# Substitutions in an antibody Fv modelled against HypC/HupF

Target, the hydrogenase assembly chaperone HypC/HupF from Sutterellaceae: MCLAIPARITRVADDGRTAEADIGGIEKSIDVSLIDDPKPDDWVIVHVGFALNRISPEEAAETLKLINAEGGLS

Starting Fv: VH: EVQLQQSGAELVKPGASVKLSCTASGFSITNNFMHWVKQRPEKGLEWIGRIYPYVNLLKYDPKFQDKATITADTSSNTAYLQLSSLTSEDTAVYYCAGGEPSAMNYWGQGTTLTVSS VL: DIQMTQSPASLSASVGETVTITCRASGNIRYRLAWYQQKQGKSPQLLVYNADTLADGVPSRFSGSGSGTQYSLKINSLQPEDFGSYYCQHISADSGTFGGGTKLEIK

In silico complex, binder last:
């Protein structure tokens, strides 16, 4: 099952195409080539390893509440 | 054999609305960006917007926000473009395109829309 | 809003010549750029993505380059089938803006 989930960028690679992000408490590498000017602490929505769009911290918090209330991520 | 098959040509009157379709085969639109592009006669390409169907994530060029509505039906593997309040300025060929996040790899054949009295 | 300025608007060249088409972005797009070819009466086709990566099946006489705000498509040793229009595109989550296009006429 593949969920689209909020992630917080922690580090952006020098090429601007990959980043490390905190996804549901786990740090993973993601593709940020669609995100213009990605920066640490930016929130993004991630699906199948790709950051699809930038989201606000408020939107991320609300989405995480919904995911956690439905039993969370595995 | 990836293919995007678009609906047929439309001849409509000013003030009407039209809904164009784009059905994919050879891949699922669910996990791909699907884009719509306008091309008026002897003019360049204009990006209308795109959808990521899995989460219904939409983005429009500001010029089209009051004109276009993009939707998708993942069960039929079909993306749609609805254009409202048609005028002669809407006469164009409309393309759907999709594929990898960083590019529009696959293009439909185009749908000609003519708005005329 | 990133605007894309493509030049030249039209270009005539002979078979065998090398031509270069340029795109300038109004802000840094950091390789988020694609190039397309559209032959008369046909749908556009992808040539280059990520500024410098050739799409599958595209002849090696095509190449993309650039960084920051300035990008180029180069066509070495023009062939008759290269006639048509070329478009750059800034493609990202927030944008799909095309440049104005370049009509390439052979002879």
């Amino acid at each position: 099952m593949c969920l689209a989930i909020p992630a917080r960028i922690t580090r952006v690679a020098d090429d601007g195409r990959t980043a490390e992000a905190d996804i549901g408490g786990i740090e993973k590498s993601i593709d940020v080539s669609l995100i213009d000017d990605p920066k640490p602490d930016d929130w993004v929505i991630v699906h199948v390893g790709f950051a699809l769009n930038r989201i606000s911290p408020e939107e991320a918090a609300e989405t995480l509440k919904l995911i956690n209330a439905e039993g969370g991520l595995s | 054999e990836v293919q995007l098959q678009q609906s047929g040509a439309e001849l409509v009157k000013p003030g009407a609305s039209v809904k164009l379709s784009c059905t994919a085969s050879g891949f699922s639109i669910t996990n791909n960006f699907m884009h719509w592009v306008k091309q008026r006669p002897e003019k360049g390409l204009e990006w209308i917007g795109r959808i990521y169907p899995y989460v219904n994530l939409l983005k429009y060029d500001p010029k089209f926000q009051d004109k276009a509505t993009i939707t998708a039906d993942t069960s039929s593997n079909t993306a749609y473009l609805q254009l409202s309040s048609l005028t002669s300025e809407d006469t164009a060929v409309y393309y759907c395109a999709g594929g990898e996040p960083s590019a529009m790899n696959y293009w439909g054949q185009g749908t000609t829309l003519t708005v005329s009295s | 809003d990133i605007q894309m300025t493509q030049s030249p608007a039209s270009l005539s060249a002979s078979v065998g010549e090398t031509v270069t088409i340029t795109c300038r972005a109004s802000g840094n797009i950091r390789y988020r750029l694609a190039w397309y070819q559209q032959k008369q009466g046909k749908s556009p086709q992808l040539l280059v993505y990520n500024a410098d990566t050739l799409a599958d099946g595209v002849p090696s006489r095509f190449s993309g380059s650039g960084s920051g705000t300035q990008y180029s498509l180069k066509i070495n040793s023009l062939q008759p089938e290269d006639f048509g229009s070329y478009y750059c595109q800034h493609i990202s989550a927030d944008s799909g803006t095309f440049g104005g296009g370049t009509k390439l006429e052979i002879k």

The site combined a loop-rich patch, including target Gly16 and Ser33 to Asp36, with strands bearing target His47, Phe50, Leu52 and Asn53. The light chain mainly faced the loops, and the heavy chain the strands. Numbering is sequential along each chain.

All structures and outcomes came from computational prediction, and binding was never measured. Each trial modified, and was compared with, the best design so far, called the incumbent.

## Trial 1: light S95H

Light Ser95, in CDR-L3, had no consistent target contact. With histidine, predicted affinity decreased. The variant could not be placed reliably, leaving the cause unclear.

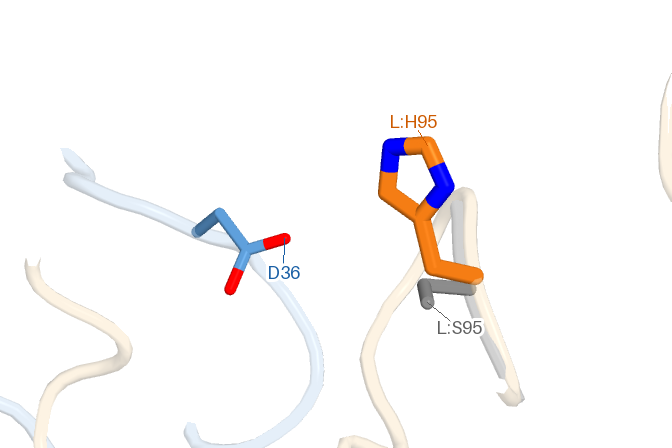
Light S95H overlaid on the earlier pose near target Asp36, with the old side chain gray, the new orange and target residues blue. Only one of the repeated predictions is pictured each time, with dashes for its possible hydrogen bonds; the description keeps to bonds found in a majority of the models.

## Trial 2: heavy R50K

Heavy Arg50, in CDR-H2, grazed target Leu52 and Asn53. The lysine variant ranked higher and became the incumbent. Lys50 made no lasting contact, but heavy Lys59 gained a hydrogen bond to target Asn53, suggesting an indirect benefit.

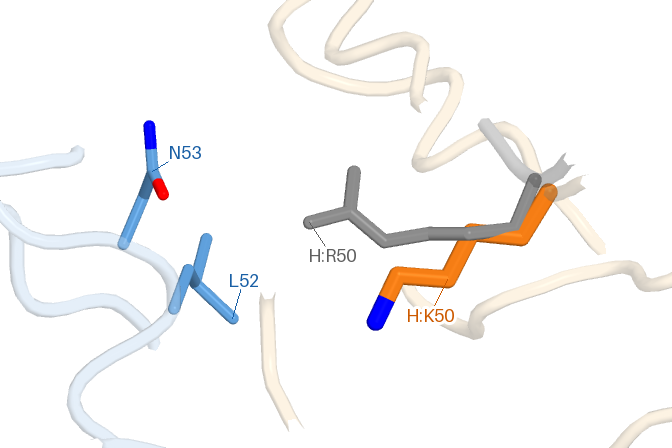
Heavy R50K with target Leu52 and Asn53.

## Trial 3: light D94Y

Light Asp94, in CDR-L3, brushed target Asn53. Tyrosine brought a large predicted loss. No dependable pose emerged; the ring may have been too bulky.

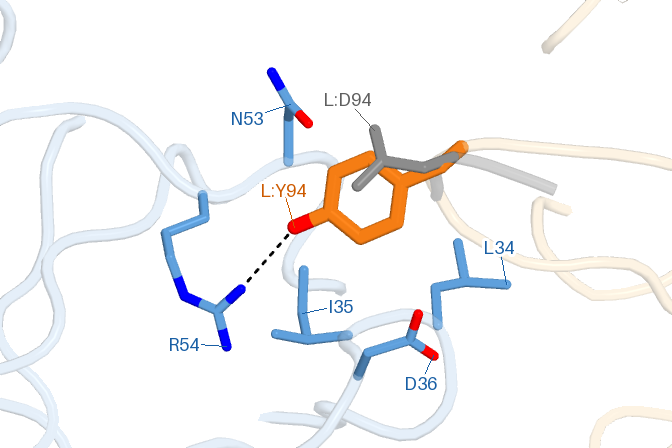
Light D94Y with target Leu34, Asp36, Asn53 and Arg54.

## Trial 4: heavy L57F

Heavy Leu57, in CDR-H2, lay against target Leu52 and Asn53. The phenylalanine variant was predicted to bind more weakly. It kept only the Asn53 contact, and heavy Lys59 lost its hydrogen bond, so the ring probably fitted less well.

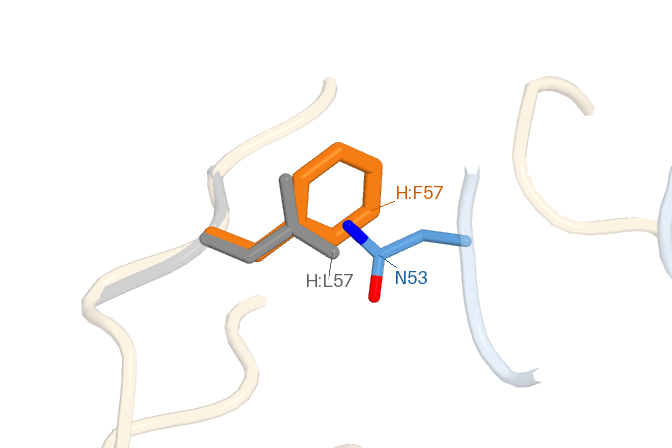
Heavy L57F with target Asn53, the old binder overlaid on the new pose.

## Trial 5: heavy Y54F

Heavy Tyr54, in CDR-H2, hydrogen-bonded to the target Cys2 backbone and contacted target Cys2, Leu3 and His47. With phenylalanine, predicted affinity was essentially unchanged, and the incumbent stayed. The ring met target Ala4 and His47, and the hydroxyl appeared dispensable.

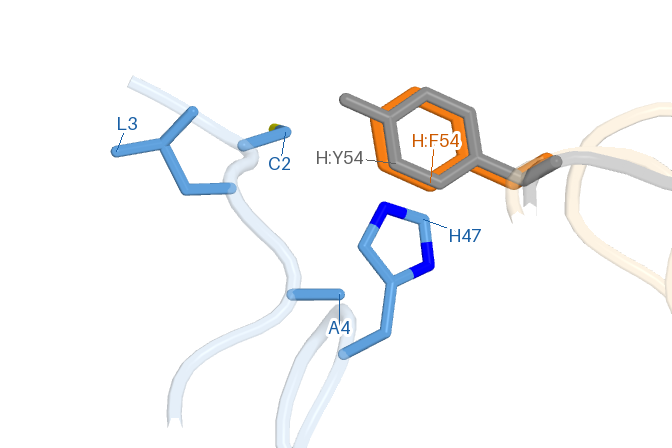
Heavy Y54F with target Cys2, Leu3, Ala4 and His47.

## Trial 6: heavy P101A and light D94T

Heavy Pro101, in CDR-H3, rested on target Leu34 and Phe50, while light Asp94 grazed target Asn53. Replacing them with alanine and threonine sharply decreased predicted affinity. The pose was uncertain, and neither substitution could be blamed individually.

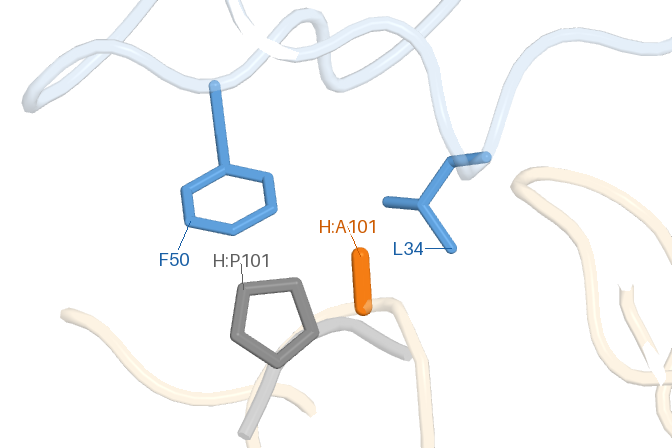
Heavy P101A overlaid on the earlier pose, with target Leu34 and Phe50.

## Trial 7: heavy F33L

Heavy Phe33, in CDR-H1, contacted target Leu34 and Leu52. Leucine ranked lower. No reliable pose was found, but hydrophobicity alone seemed insufficient at this position.

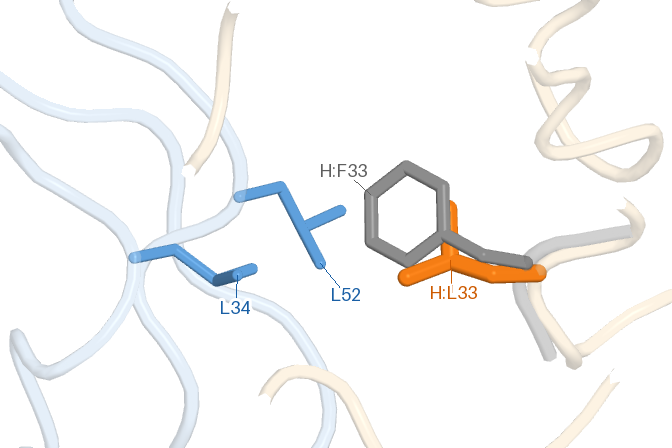
Heavy F33L overlaid on the earlier pose, with target Leu34 and Leu52.

## Trial 8: heavy K59L

Heavy Lys59, in CDR-H2, hydrogen-bonded to target Asn53. Predicted affinity was lower with leucine. The new side chain made no consistent contact, and a new light Ala93 contact with target Asn53 apparently did not offset the missing bond.

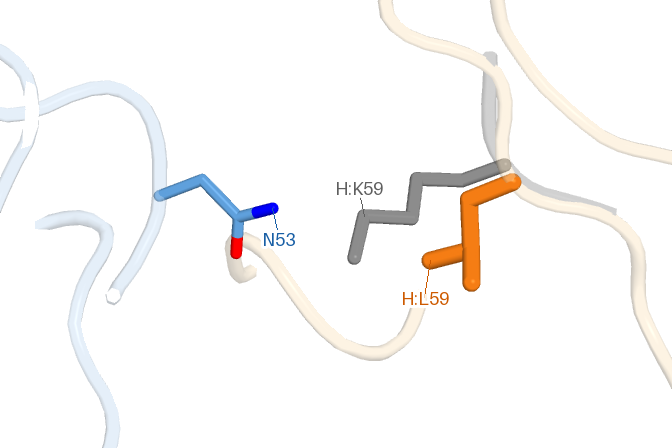
Heavy K59L with target Asn53.

## Trial 9: light R32M

Light Arg32, in CDR-L1, hydrogen-bonded to the backbone of target Gly16, Val32, Ser33 and Ile35. Methionine produced a predicted loss. It lay along target Ser33 to Asp36 but could not donate to backbone carbonyls as arginine can. Light Arg30 also lost its bond to target Asp14, and light His90 and Ser92 theirs to target Asp36, suggesting that Arg32 anchored a wider network.

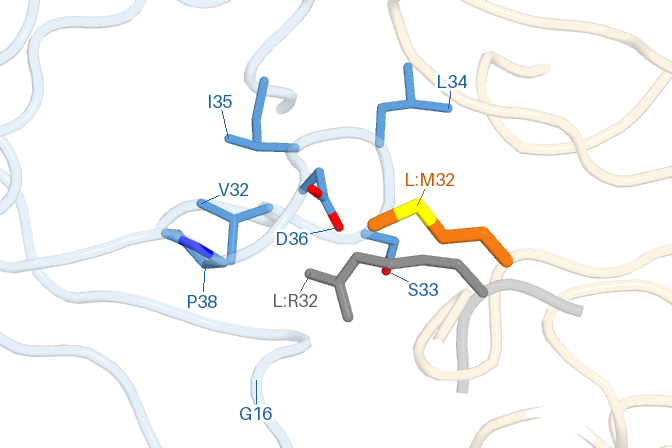
Light R32M with target Gly16 and Val32 to Asp36.

## Trial 10: heavy S102L

Heavy Ser102, in CDR-H3, only skimmed target Ser33, Leu34 and Phe50. With leucine, predicted affinity increased, and the substitution was kept. Leu102 settled against these residues, plausibly covering more nonpolar surface. Light Arg32 gained a salt bridge to target Asp36 while losing its bonds to target Gly16 and Val32.

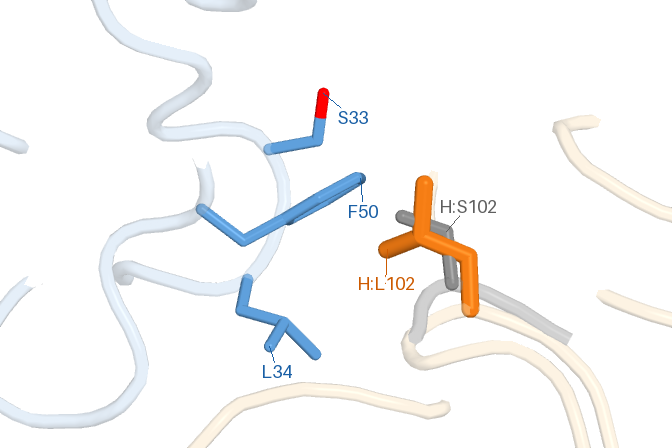
Heavy S102L with target Ser33, Leu34 and Phe50.

## Trial 11: heavy P101W

Heavy Pro101 sat against target Leu34 and Phe50. The tryptophan variant ranked lower. It reached target Val48, Phe50 and Leu52 but left Leu34, and may have sacrificed a loop shape that proline supported.

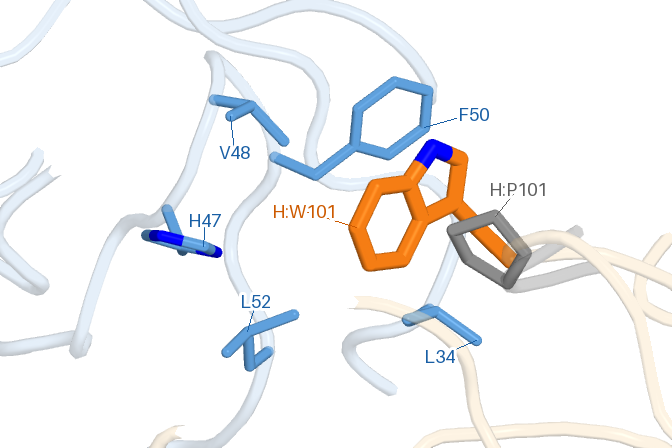
Heavy P101W with target Leu34, Val48, Phe50 and Leu52.

## Trial 12: heavy F33N

Heavy Phe33 still contacted target Leu34 and Leu52. Asparagine was predicted to bind much more weakly. The pose shifted, Asn33 only grazed target Asn53, and heavy Tyr52 and Tyr54 lost their hydrogen bonds to target His47 and Cys2. In this background, little seemed to replace the ring's packing.

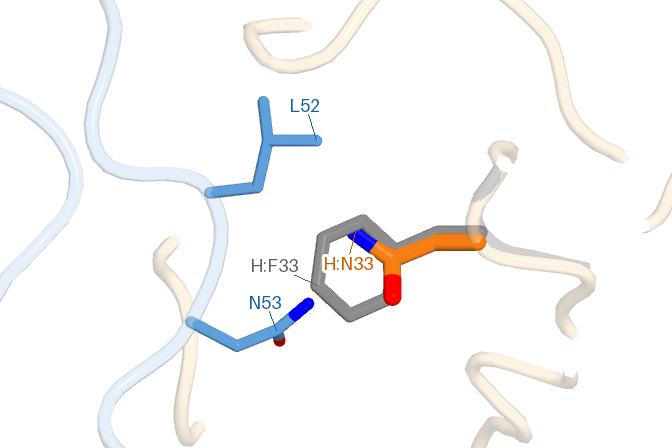
Heavy F33N with target Leu52 and Asn53, the old binder overlaid on the new pose.

## Trial 13: light S95H

Light Ser95 still lacked a consistent contact, in an incumbent now carrying heavy R50K and S102L. This time histidine gave a predicted gain and was retained. His95 itself stayed off the target, but light Arg30 and Tyr31 formed hydrogen bonds to the backbone of target Asp14 and Gly16. The effect appeared indirect and dependent on background.

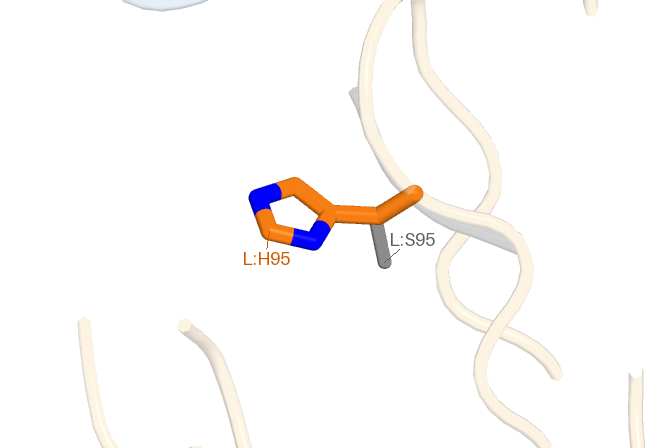
Light S95H, with no target residue near enough to draw.

## Trial 14: heavy F33N and V55L

Heavy Phe33 lay on target Leu34 and Leu52, and heavy Val55, in CDR-H2, brushed target Ala4 and Leu52. With asparagine and leucine, predicted affinity was higher, and both were carried forward.

Asn33 hydrogen-bonded to target Asn53 and the Leu52 backbone, and heavy Lys50 also bonded to Asn53. Heavy Leu55 and Tyr52 met target Ile45, while the bonds to target His47 and Cys2 disappeared. Leu55 may have supported an arrangement that let Asn33 bond, although light His95 was also new since trial 12.

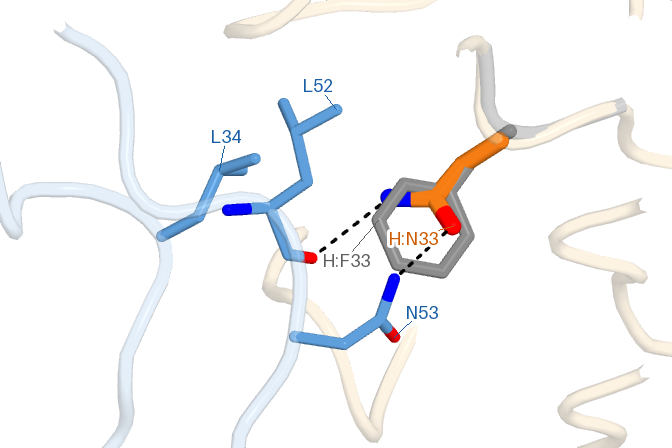
Heavy F33N with target Leu34, Leu52 and Asn53, the old binder overlaid on the new pose.

## Trial 15: light Y31H and I91A

Light Tyr31, in CDR-L1, rested against target Arg17, and light Ile91, in CDR-L3, grazed target Leu34. The histidine and alanine variant was predicted to bind more tightly and became the incumbent.

His31 kept the Arg17 contact, while Ala91 made none. Light Arg30 bonded to the target Asp14 backbone, light Arg32 regained target Gly16 and Val32, and light Asp94 no longer sat near the like-charged target Asp36. The smaller side chains may have let the loops seat better, but their contributions were not separated.

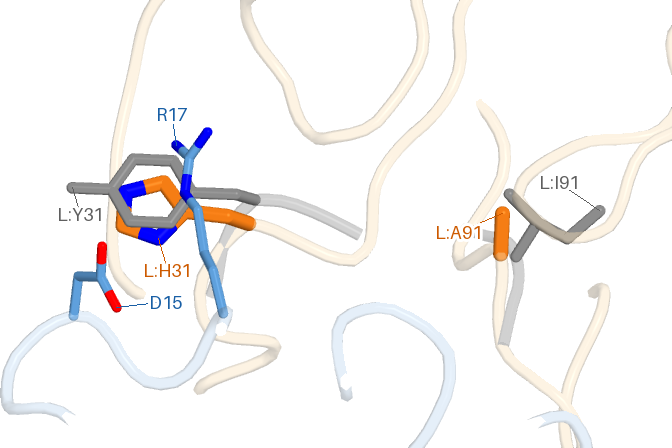
Light Y31H and I91A with target Asp15 and Arg17.

## Trial 16: heavy L102K

Heavy Leu102 by now contacted only target Phe50. Lysine left predicted affinity about level and was not adopted. It made no lasting contact, but heavy Glu100 met target Leu34 and the light Asn50 backbone bonded to target Arg17, possibly compensating.

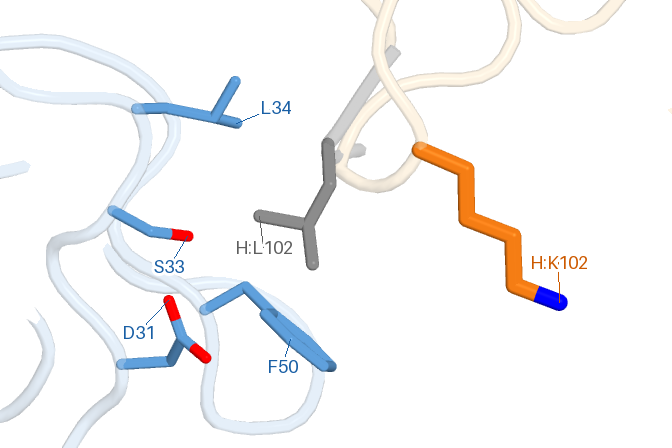
Heavy L102K with target Asp31, Ser33, Leu34 and Phe50.

## Trial 17: heavy N33L

Heavy Asn33 hydrogen-bonded to target Asn53 and the Leu52 backbone. Leucine caused a large predicted loss. No trustworthy pose remained, consistent with this arrangement depending on the amide's bonds.

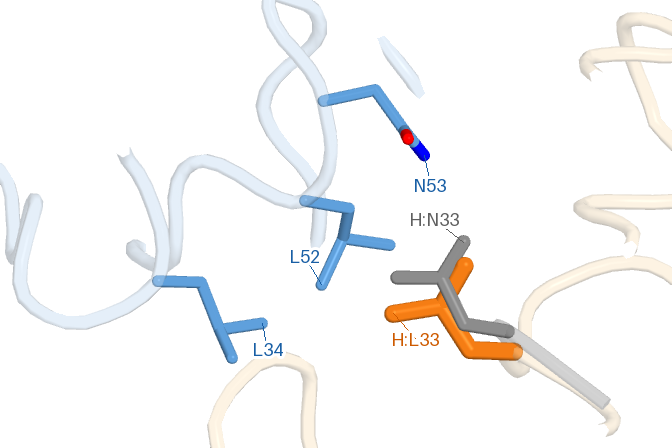
Heavy N33L overlaid on the earlier pose, with target Leu34, Leu52 and Asn53.

## Trial 18: heavy Y54M and light A91F

Heavy Tyr54 contacted target Ala4 and Thr63, while light Ala91 had no regular partner. The methionine and phenylalanine variant ranked far lower. Met54 kept only Ala4, and Phe91 reached target Leu34. Light Arg32 lost its bonds to target Gly16 and Val32, and light His90 its bond to target Asp36. Crowding by Phe91 was plausible, but neither substitution was tested alone.

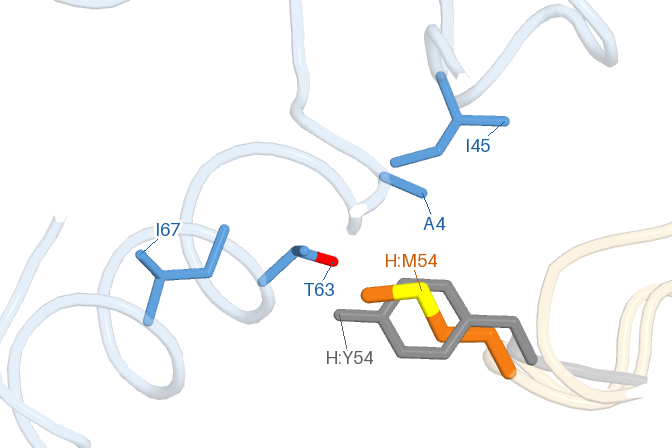
Heavy Y54M with target Ala4, Ile45, Thr63 and Ile67.

## The final design

The best design came from trial 15 and carried heavy F33N, R50K, V55L and S102L with light Y31H, I91A and S95H. Its predicted affinity was far higher than that of the starting Fv, and its interface was modelled with confidence.

Final Fv: VH: EVQLQQSGAELVKPGASVKLSCTASGFSITNNNMHWVKQRPEKGLEWIGKIYPYLNLLKYDPKFQDKATITADTSSNTAYLQLSSLTSEDTAVYYCAGGEPLAMNYWGQGTTLTVSS VL: DIQMTQSPASLSASVGETVTITCRASGNIRHRLAWYQQKQGKSPQLLVYNADTLADGVPSRFSGSGSGTQYSLKINSLQPEDFGSYYCQHASADHGTFGGGTKLEIK

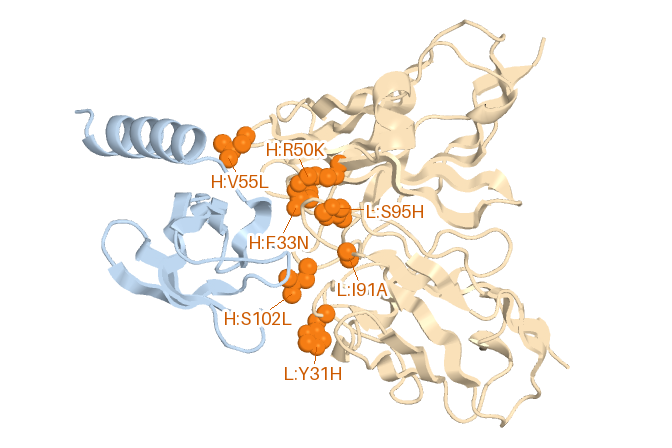
The final complex, with the target pale blue, the binder pale orange and the substituted side chains as orange spheres.

## What the predictions favored

At the target loops, the predictions favored hydrogen-bond donors. Light Arg32 engaged the backbone of target Gly16, Val32, Ser33 and Ile35, and light Arg30 that of target Asp14. Light His90, Ser92 and His95 bonded to target Asp36, while light His31 and Asp52 met target Arg17, the latter through a salt bridge.

At the strands, they favored polar partners for target Asn53, namely heavy Asn33 and Lys50, alongside nonpolar packing. Heavy Tyr52 and Leu55 covered target Ile45, and heavy Pro101 and Leu102 covered target Phe50, although position 102 ultimately tolerated lysine. Heavy 54 accepted either aromatic ring when tested in an earlier background.

The predictions disfavored larger aromatics at heavy 57, heavy 101 and light 94, leucine at heavy 33 or 59, and methionine in place of light Arg32. Heavy F33N and light S95H each ranked lower in one background yet entered the final design, so their predicted value depended on the accompanying substitutions.